Researcher: The target is a tyrosine specific protein phosphatases domain-containing protein from Oceanobacillus.

Target sequence: MNDALLLNPARHIDIDGAANIRDLGGYPTKEGNMTKWGKYFRSDSLHALPLESEKYLAREKGVQSIIDLRLSFEGKYKHIDQLSYDYINIPLLDPATFTTKIPKSLVDMYCMMLDSSQKQFKEVFQHFIHAGDNPVLFHCRVGKDRTGVLAAMLLDLAGVSHDLIIKDYALTSKYKPVTEEALRSTPPLMTKKQFRSMLLCEPEYMEQFLRYLYDNYGSTEGFLHKIGFSEKEREQLRTSFIEE

Starting minibinder: PSEKEERYARQIVLMFLEKVLNGDPGVGTITMEELKELLMELLNDFDATEEEKKEIVKIAVELLRELYKEAEEDD

Predicted complex (target, then binder):
């Protein structure tokens, strides 16, 4: 990754207790604007974040809202009642939603989120509207899949090129690399190749997801329209993320 | 197997796949017996008898076996 936009010093946030934290600002849009710094942050899980790191995110980065995309079973923040965050848990991979089909691959899982988690996406984007101009951090367990899909949709809505969206997705390989131990192992019933494919964040996974999004929904804006957001709400979501 | 048992089996398979994609510690080194124990643990809060839970785990293992057997044949 030698692109000055992706490796801008303001993008990656290095704090104790969490990883894969990135600001989604500073990307050019097709209409000649830029995404806002300090508006949307992506991260891995914050459940083990020390209090000083939580204070840093709130005070230095201005984070006021946290959307936890994990299953409710994956643990709760122990400090949530002590902080003034607007915290919400919206599981994007809810087993009750996926009761009729099992995803065959990581890409299939991403595409199934669009088809099967529309209620949850509506809740997420309603929260983004509620936040207005206030900063929002969203995360899952490792900040790769559920988080990566949502980040790609926000960037697409803002008009960021798919090339940059794919490259932002792939930054996880730099900031949350898969351990050599994990790469050498294979659970029962999987091949090593299948297991590795679930752990990686290959650019083609996001490329295929974006193709599916456009083929089936027209765009992120088209998806938001289909799940019930008005033209005004979709415009508000875009303008709140764009800096002149 | 009942519709309930099949539905619950798909749910615990998805929960396992989430652990895989998350790279949870040790997920790559569990034995078949440990996998069955994990699947049983995922059912702890489900509305099912112990007999139903055993059947659900059996179905889940077969779902995983079928899913990945098909991929092996394509490779």
């Amino acid at each position: 990754m030698n692109d000055a936009l992706l490796l801008n010093p303001a993008r990656h946030i290095d704090i104790d207790g969490a990883a894969n934290i990135r600001d989604l600002g500073g990307y050019p849009t097709k209409e000649g604007n830029m995404t806002k710094w300090g508006k949307y942050f992506r991260s891995d899980s914050l459940h083990a974040l020390p209090l000083e790191s939580e204070k840093y995110l709130a005070r230095e980065k201005g984070v006021q809202s946290i959307i936890d995309l994990r299953l409710s079973f994956e643990g709760k923040y122990k400090h949530i009642d002590q902080l003034s965050y607007d915290y919400i848990n919206i599981p994007l991979l809810d087993p009750a939603t996926f009761t009729t089909k099992i995803p065959k691959s990581l890409v299939d899982m991403y595409c199934m989120m669009l088809d099967s988690s529309q209620k949850q996406f509506k809740e997420v984007f309603q929260h983004f509207i509620h936040a207005g101009d206030n900063p929002v951090l969203f995360h899952c367990r490792v900040g790769k899949d559920r988080t990566g899909v949502l980040a790609a949709m926000l960037l697409d809505l803002a008009g960021v090129s798919h090339d940059l969206i794919i490259k932002d997705y792939a930054l996880t390989s730099k900031y949350k690399p898969v351990t050599e131990e994990a790469l050498r192992s294979t659970p029962p019933l999987m091949t090593k190749k299948q297991f590795r494919s679930m752990l990686l964040c290959e650019p083609e996974y996001m490329e295929q997801f974006l193709r599916y999004l456009y083929d089936n929904y027209g765009s992120t804006e088209g998806f938001l329209h289909k799940i019930g957001f008005s033209e005004k709400e979709r415009e508000q979501l875009r303008t709140s993320f764009i800096e002149e | 197997p009942s519709e309930k048992e099949e539905r619950y089996a798909r749910q615990i398979v998805l929960m396992f796949l989430e652990k895989v994609l998350n790279g949870d510690p040790g997920v790559g080194t569990i034995t078949m017996e440990e996998l069955k124990e994990l699947l049983m643990e995922l059912l702890n809060d489900f509305d099912a008898t112990e007999e139903e839970k055993k059947e659900i785990v059996k179905i889940a293992v077969e779902l995983l076996r079928e899913l990945y057997k098909e991929a092996e044949e394509d490779d």

Modeller: Every structure and binding effect here is computed, so each is a plausible estimate rather than a measurement.

Researcher: The binder's Leu14, in helix 1, rests against the target's Pro95, Phe98 and Pro103. What does L14P do?

Modeller: Predicted binding is far weaker. Of those partners, proline keeps only Phe98, and the binder's Arg10 loses its hydrogen bond to the backbone of target Thr99. Proline probably both distorts the helix and covers less of this nonpolar patch. The starting sequence remains the working design.

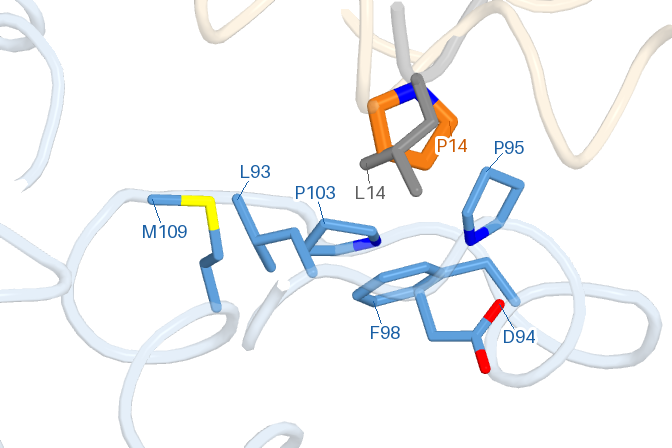
L14P is shown with the old side chain in gray, the new one in orange, and target residues including Pro95, Phe98 and Pro103 in blue. In every panel, a dashed line is a polar contact in that particular model; the discussion ignores those that don't recur across predictions.

Researcher: Val27, in the binder loop after helix 1, touches target Phe195. How does V27Y fare?

Modeller: It weakens predicted binding. Tyrosine loses Phe195 and only grazes the target's Pro187, suggesting that its long ring cannot settle where the compact valine does.

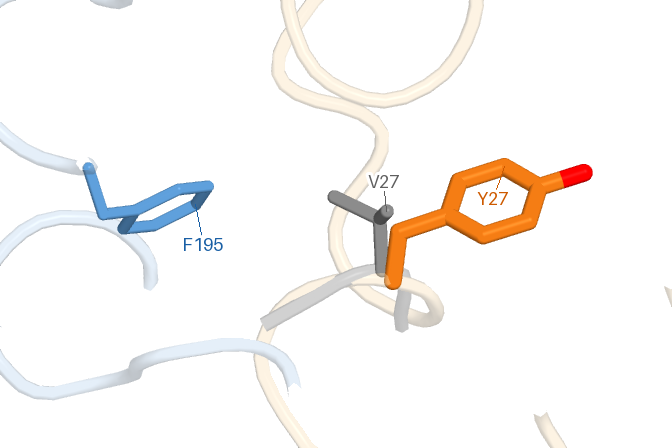
V27Y is shown beside target Phe195.

Researcher: In binder helix 2, Leu35 lies against target Pro188. What about L35R?

Modeller: Predicted binding is much weaker. The design has no reliable modelled placement, so its contacts are unknown. A long, charged side chain is presumably a poor partner for a nonpolar proline ring.

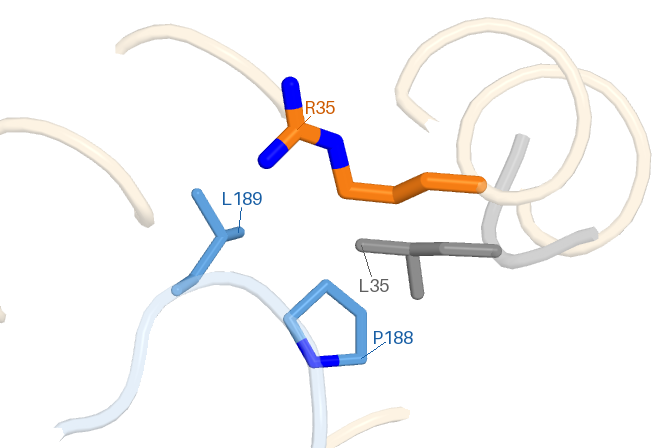
L35R appears with target Pro188 and Leu189.

Researcher: Q11L replaces a helix 1 glutamine that meets the target's Pro95 and Thr99. What happens?

Modeller: That design has weaker predicted binding. Leucine keeps Pro95 but gives up Thr99. Glutamine's polar end may be better suited to a site beside threonine, although no hydrogen bond is modelled between them.

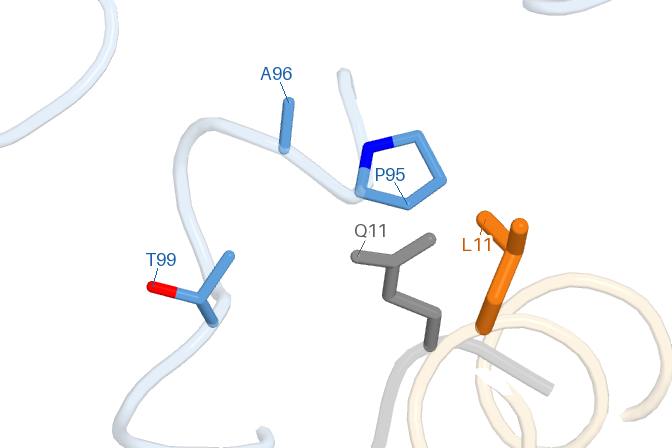
Target Pro95, Ala96 and Thr99 are drawn around Q11L.

Researcher: Further along that helix, Asn22 touches target Arg141 and hydrogen-bonds to target Arg146. What follows from N22Q?

Modeller: Predicted binding comes out weaker. Glutamine still meets Arg141, but the hydrogen bond disappears, as do contacts elsewhere with the target's Leu189 and Phe195 from binder Tyr68 and Val27. The extra carbon may misplace the amide and nudge the binder.

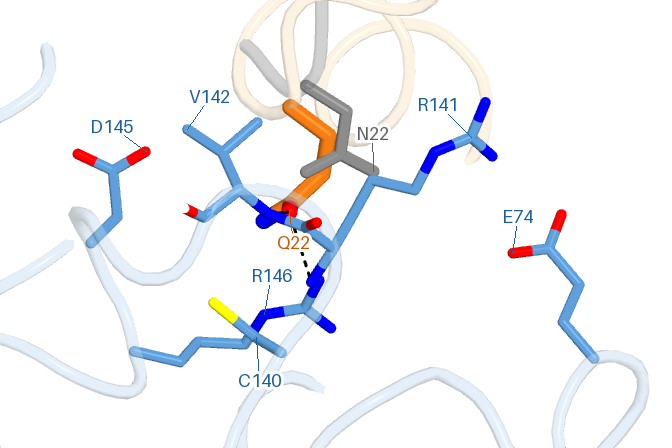
N22Q is shown with target residues including Arg141, Asp145 and Arg146.

Researcher: The binder ends in Asp75, which forms a salt bridge with target Lys193. And D75Y?

Modeller: Predicted binding is essentially unchanged, and aspartate stays. Tyrosine finds no lasting partner on the target. A salt bridge at a chain end, probably mobile and exposed to water, seems to contribute little.

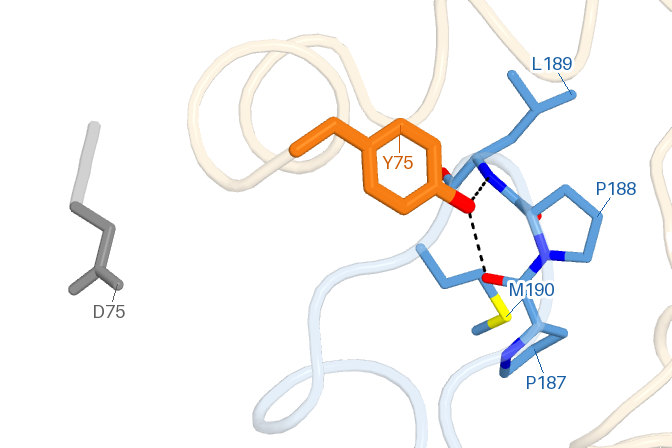
D75Y is shown with the old binder laid onto the new pose, alongside target Pro187, Pro188, Leu189 and Met190.

Researcher: Back at binder Leu14, against the target's Pro95, Phe98 and Pro103, what does L14E give?

Modeller: Far weaker predicted binding, with no dependable arrangement of the complex. Glutamate is comfortable in helices, so the likely problem is putting a charge against a nonpolar patch. Together with L14P, this points to a need for hydrophobic bulk here.

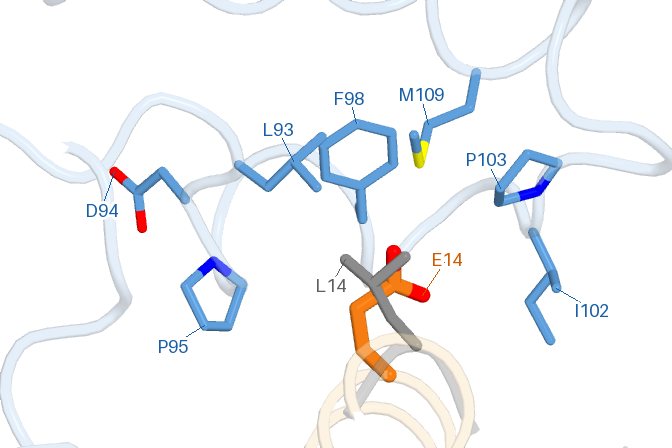
L14E appears among target residues including Pro95, Phe98, Ile102 and Pro103.

Researcher: Ile30, in the binder loop before helix 2, contacts target Pro188. How does I30V compare?

Modeller: Binding is predicted to be weaker. Valine only brushes the target's Thr186 and Pro188. The backbone hydrogen bond from binder Gly28 to Thr186 goes, and binder Val27 leaves target Phe195. Removing a carbon may loosen the seating of the whole loop.

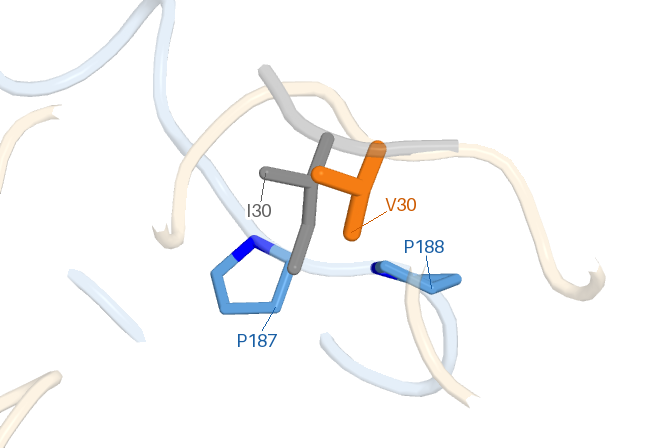
I30V is drawn with target Pro187 and Pro188.

Researcher: Leu21, in binder helix 1, sits against the target's Leu106, Met109, Asp145 and Met198. What does L21A do?

Modeller: Predicted binding is far stronger, and this becomes the working design. Alanine gives up those contacts, while its backbone hydrogen-bonds to target Lys144. Binder Glu18 moves from target Leu71 to Leu93, and binder Asn22 and Tyr68 lose their hydrogen bonds to target Arg146 and Gln194. Leucine's branched shape may have kept the helix from a more favorable seating, one in which those bonds are dispensable.

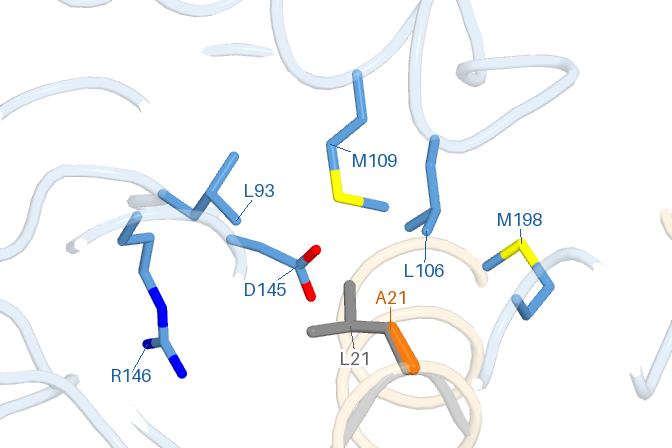
L21A is shown among target residues including Leu106, Met109, Asp145 and Met198.

Researcher: In this working design, Arg10 of helix 1 hydrogen-bonds to the backbone of target Thr99 and lies along Thr100, Lys101 and Ile102. What about R10S?

Modeller: Predicted binding holds about level, so the edit is not carried forward. Serine loses the hydrogen bond and only skims Thr100 and Ile102. Arginine's contacts may scarcely repay the cost of immobilizing such a flexible side chain.

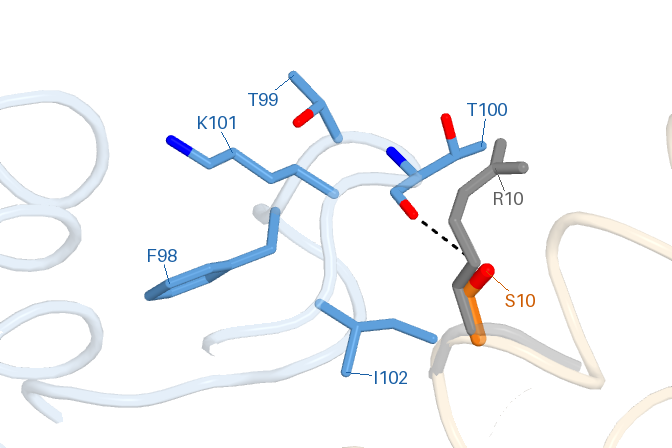
R10S appears beside the target stretch from Phe98 to Ile102.

Researcher: Tyr68, in binder helix 3, touches the target's Leu189, Met190 and Gln194. What happens with Y68K?

Modeller: Predicted binding is stronger, and the edit joins L21A in the working design. Lysine keeps Leu189 and Met190 and trades Gln194 for Thr191. The binder's Leu35 and Val61 now reach Leu189 too, and its Leu67 reaches target Ile102, though Ile30 eases away from target Pro188. Lysine forms no modelled salt bridge, so the benefit may come from its slender hydrocarbon stem letting neighbors settle closer.

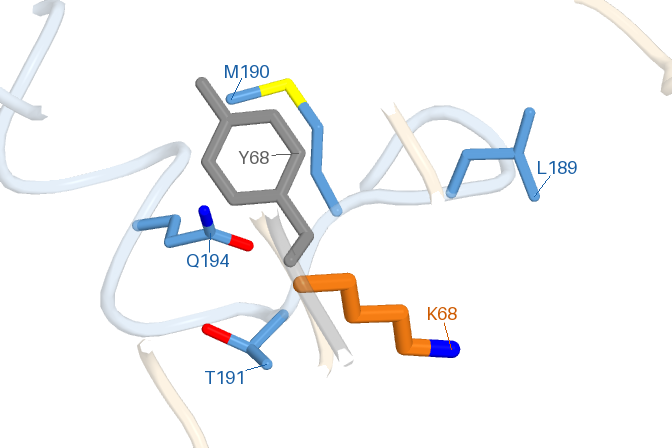
Y68K is shown with target Leu189, Met190, Thr191 and Gln194.

Researcher: The binder's loop residue Ile30 now makes only glancing contact with target Pro187 and Pro188. How does I30M fare?

Modeller: There is no appreciable change in predicted binding, and isoleucine stays. Methionine restores the Pro188 contact, and binder Glu18 gains a salt bridge with target Arg146 while approaching the like-charged target Glu74. Those effects may offset each other.

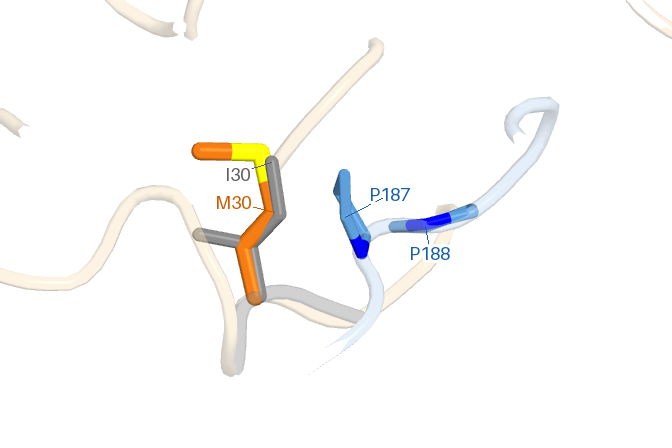
Target Pro187 and Pro188 are drawn beside I30M.

Researcher: Ala21 in binder helix 1 hydrogen-bonds through its backbone to target Lys144. What does A21F give?

Modeller: About the same predicted binding, so the working design keeps alanine. Phenylalanine preserves that bond and touches the target's Leu93, Leu106, Met109 and Met198, while binder Leu17 loses target Pro103. A large residue evidently fits, so size alone cannot explain leucine's showing. Alanine and phenylalanine share the backbone bond, which may matter more than filling the space.

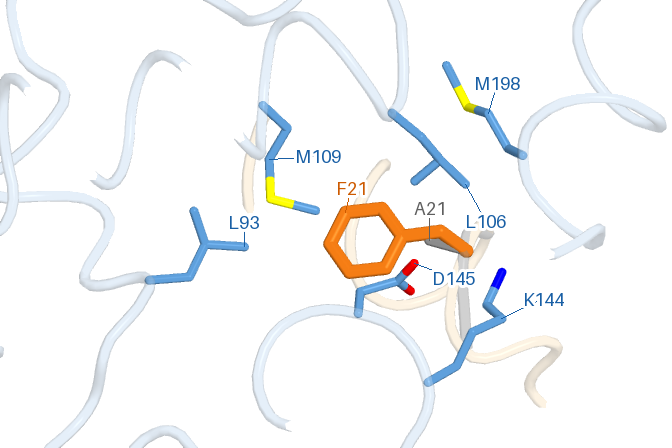
A21F appears with target residues including Leu93, Leu106, Met109, Lys144 and Met198.

Researcher: Binder Arg10 still runs along target Thr99 to Ile102, with its hydrogen bond to the Thr99 backbone. And R10Y?

Modeller: Predicted binding hardly moves, and arginine is retained. Tyrosine lies against Thr99, Thr100 and Ile102 without the hydrogen bond. With serine also tolerated, neither charge nor size appears decisive here.

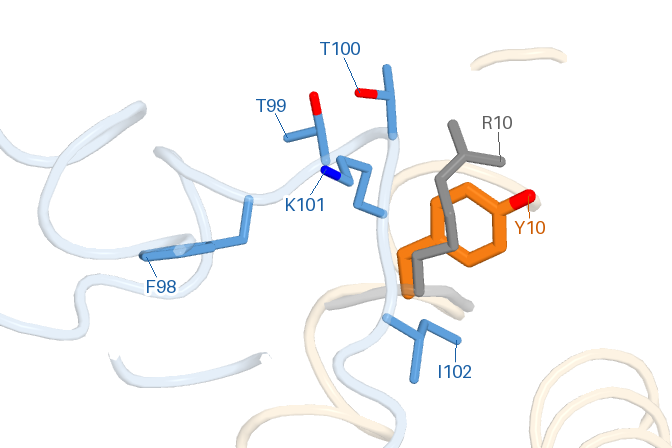
R10Y is shown along target Phe98 to Ile102.

Researcher: Asp24, in the binder loop after helix 1, makes a salt bridge with target Arg141. What does D24M do?

Modeller: It leaves predicted binding much as it is, and the edit is set aside. Methionine has no persistent target contact. Binder Glu18 again pairs with target Arg146 near Glu74, which might compensate, or the Asp24 bridge may simply be worth little.

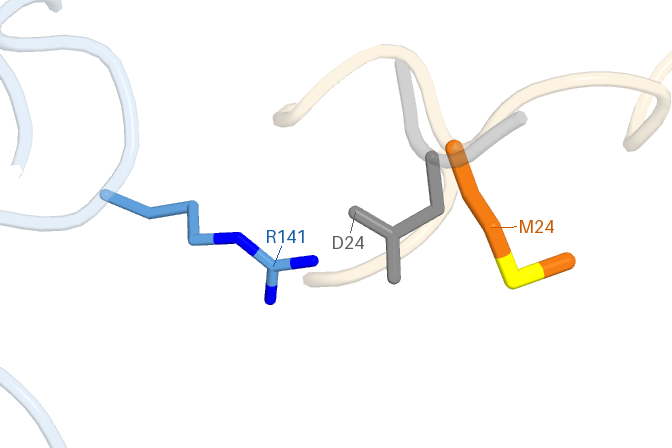
D24M is drawn with target Arg141.

Researcher: Which design is best overall?

Modeller: The one carrying L21A and Y68K. Its predicted binding is far stronger than the start's, and its interface is modelled with confidence.

Final sequence: PSEKEERYARQIVLMFLEKVANGDPGVGTITMEELKELLMELLNDFDATEEEKKEIVKIAVELLRELKKEAEEDD

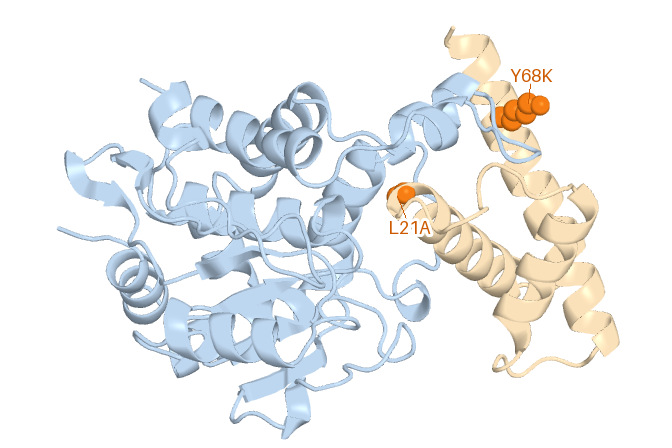
The whole final complex is shown with the target in pale blue, the binder in pale orange, and the side chains changed by L21A and Y68K as orange spheres.

Researcher: What does this target want from a binder?

Modeller: The predictions favor well-fitted nonpolar side chains on two target surfaces. Binder Leu14 covers the patch of Pro95, Phe98 and Pro103. Binder Leu35 and the compact Val27 meet the surface formed by Pro188, Leu189 and Phe195, with isoleucine or methionine suiting position 30 nearby.

At binder position 21, they favor alanine or phenylalanine, both with a backbone hydrogen bond to target Lys144. They also prefer lysine to tyrosine at 68, glutamine to leucine at 11, and asparagine to glutamine at 22. Positions 10, 24 and 75 tolerate the replacements tried, despite losing polar contacts.

The binder choices they disfavor most are proline or glutamate at 14, arginine at 35 and leucine at 21, followed by a bulky tyrosine at 27 and a shorter valine at 30.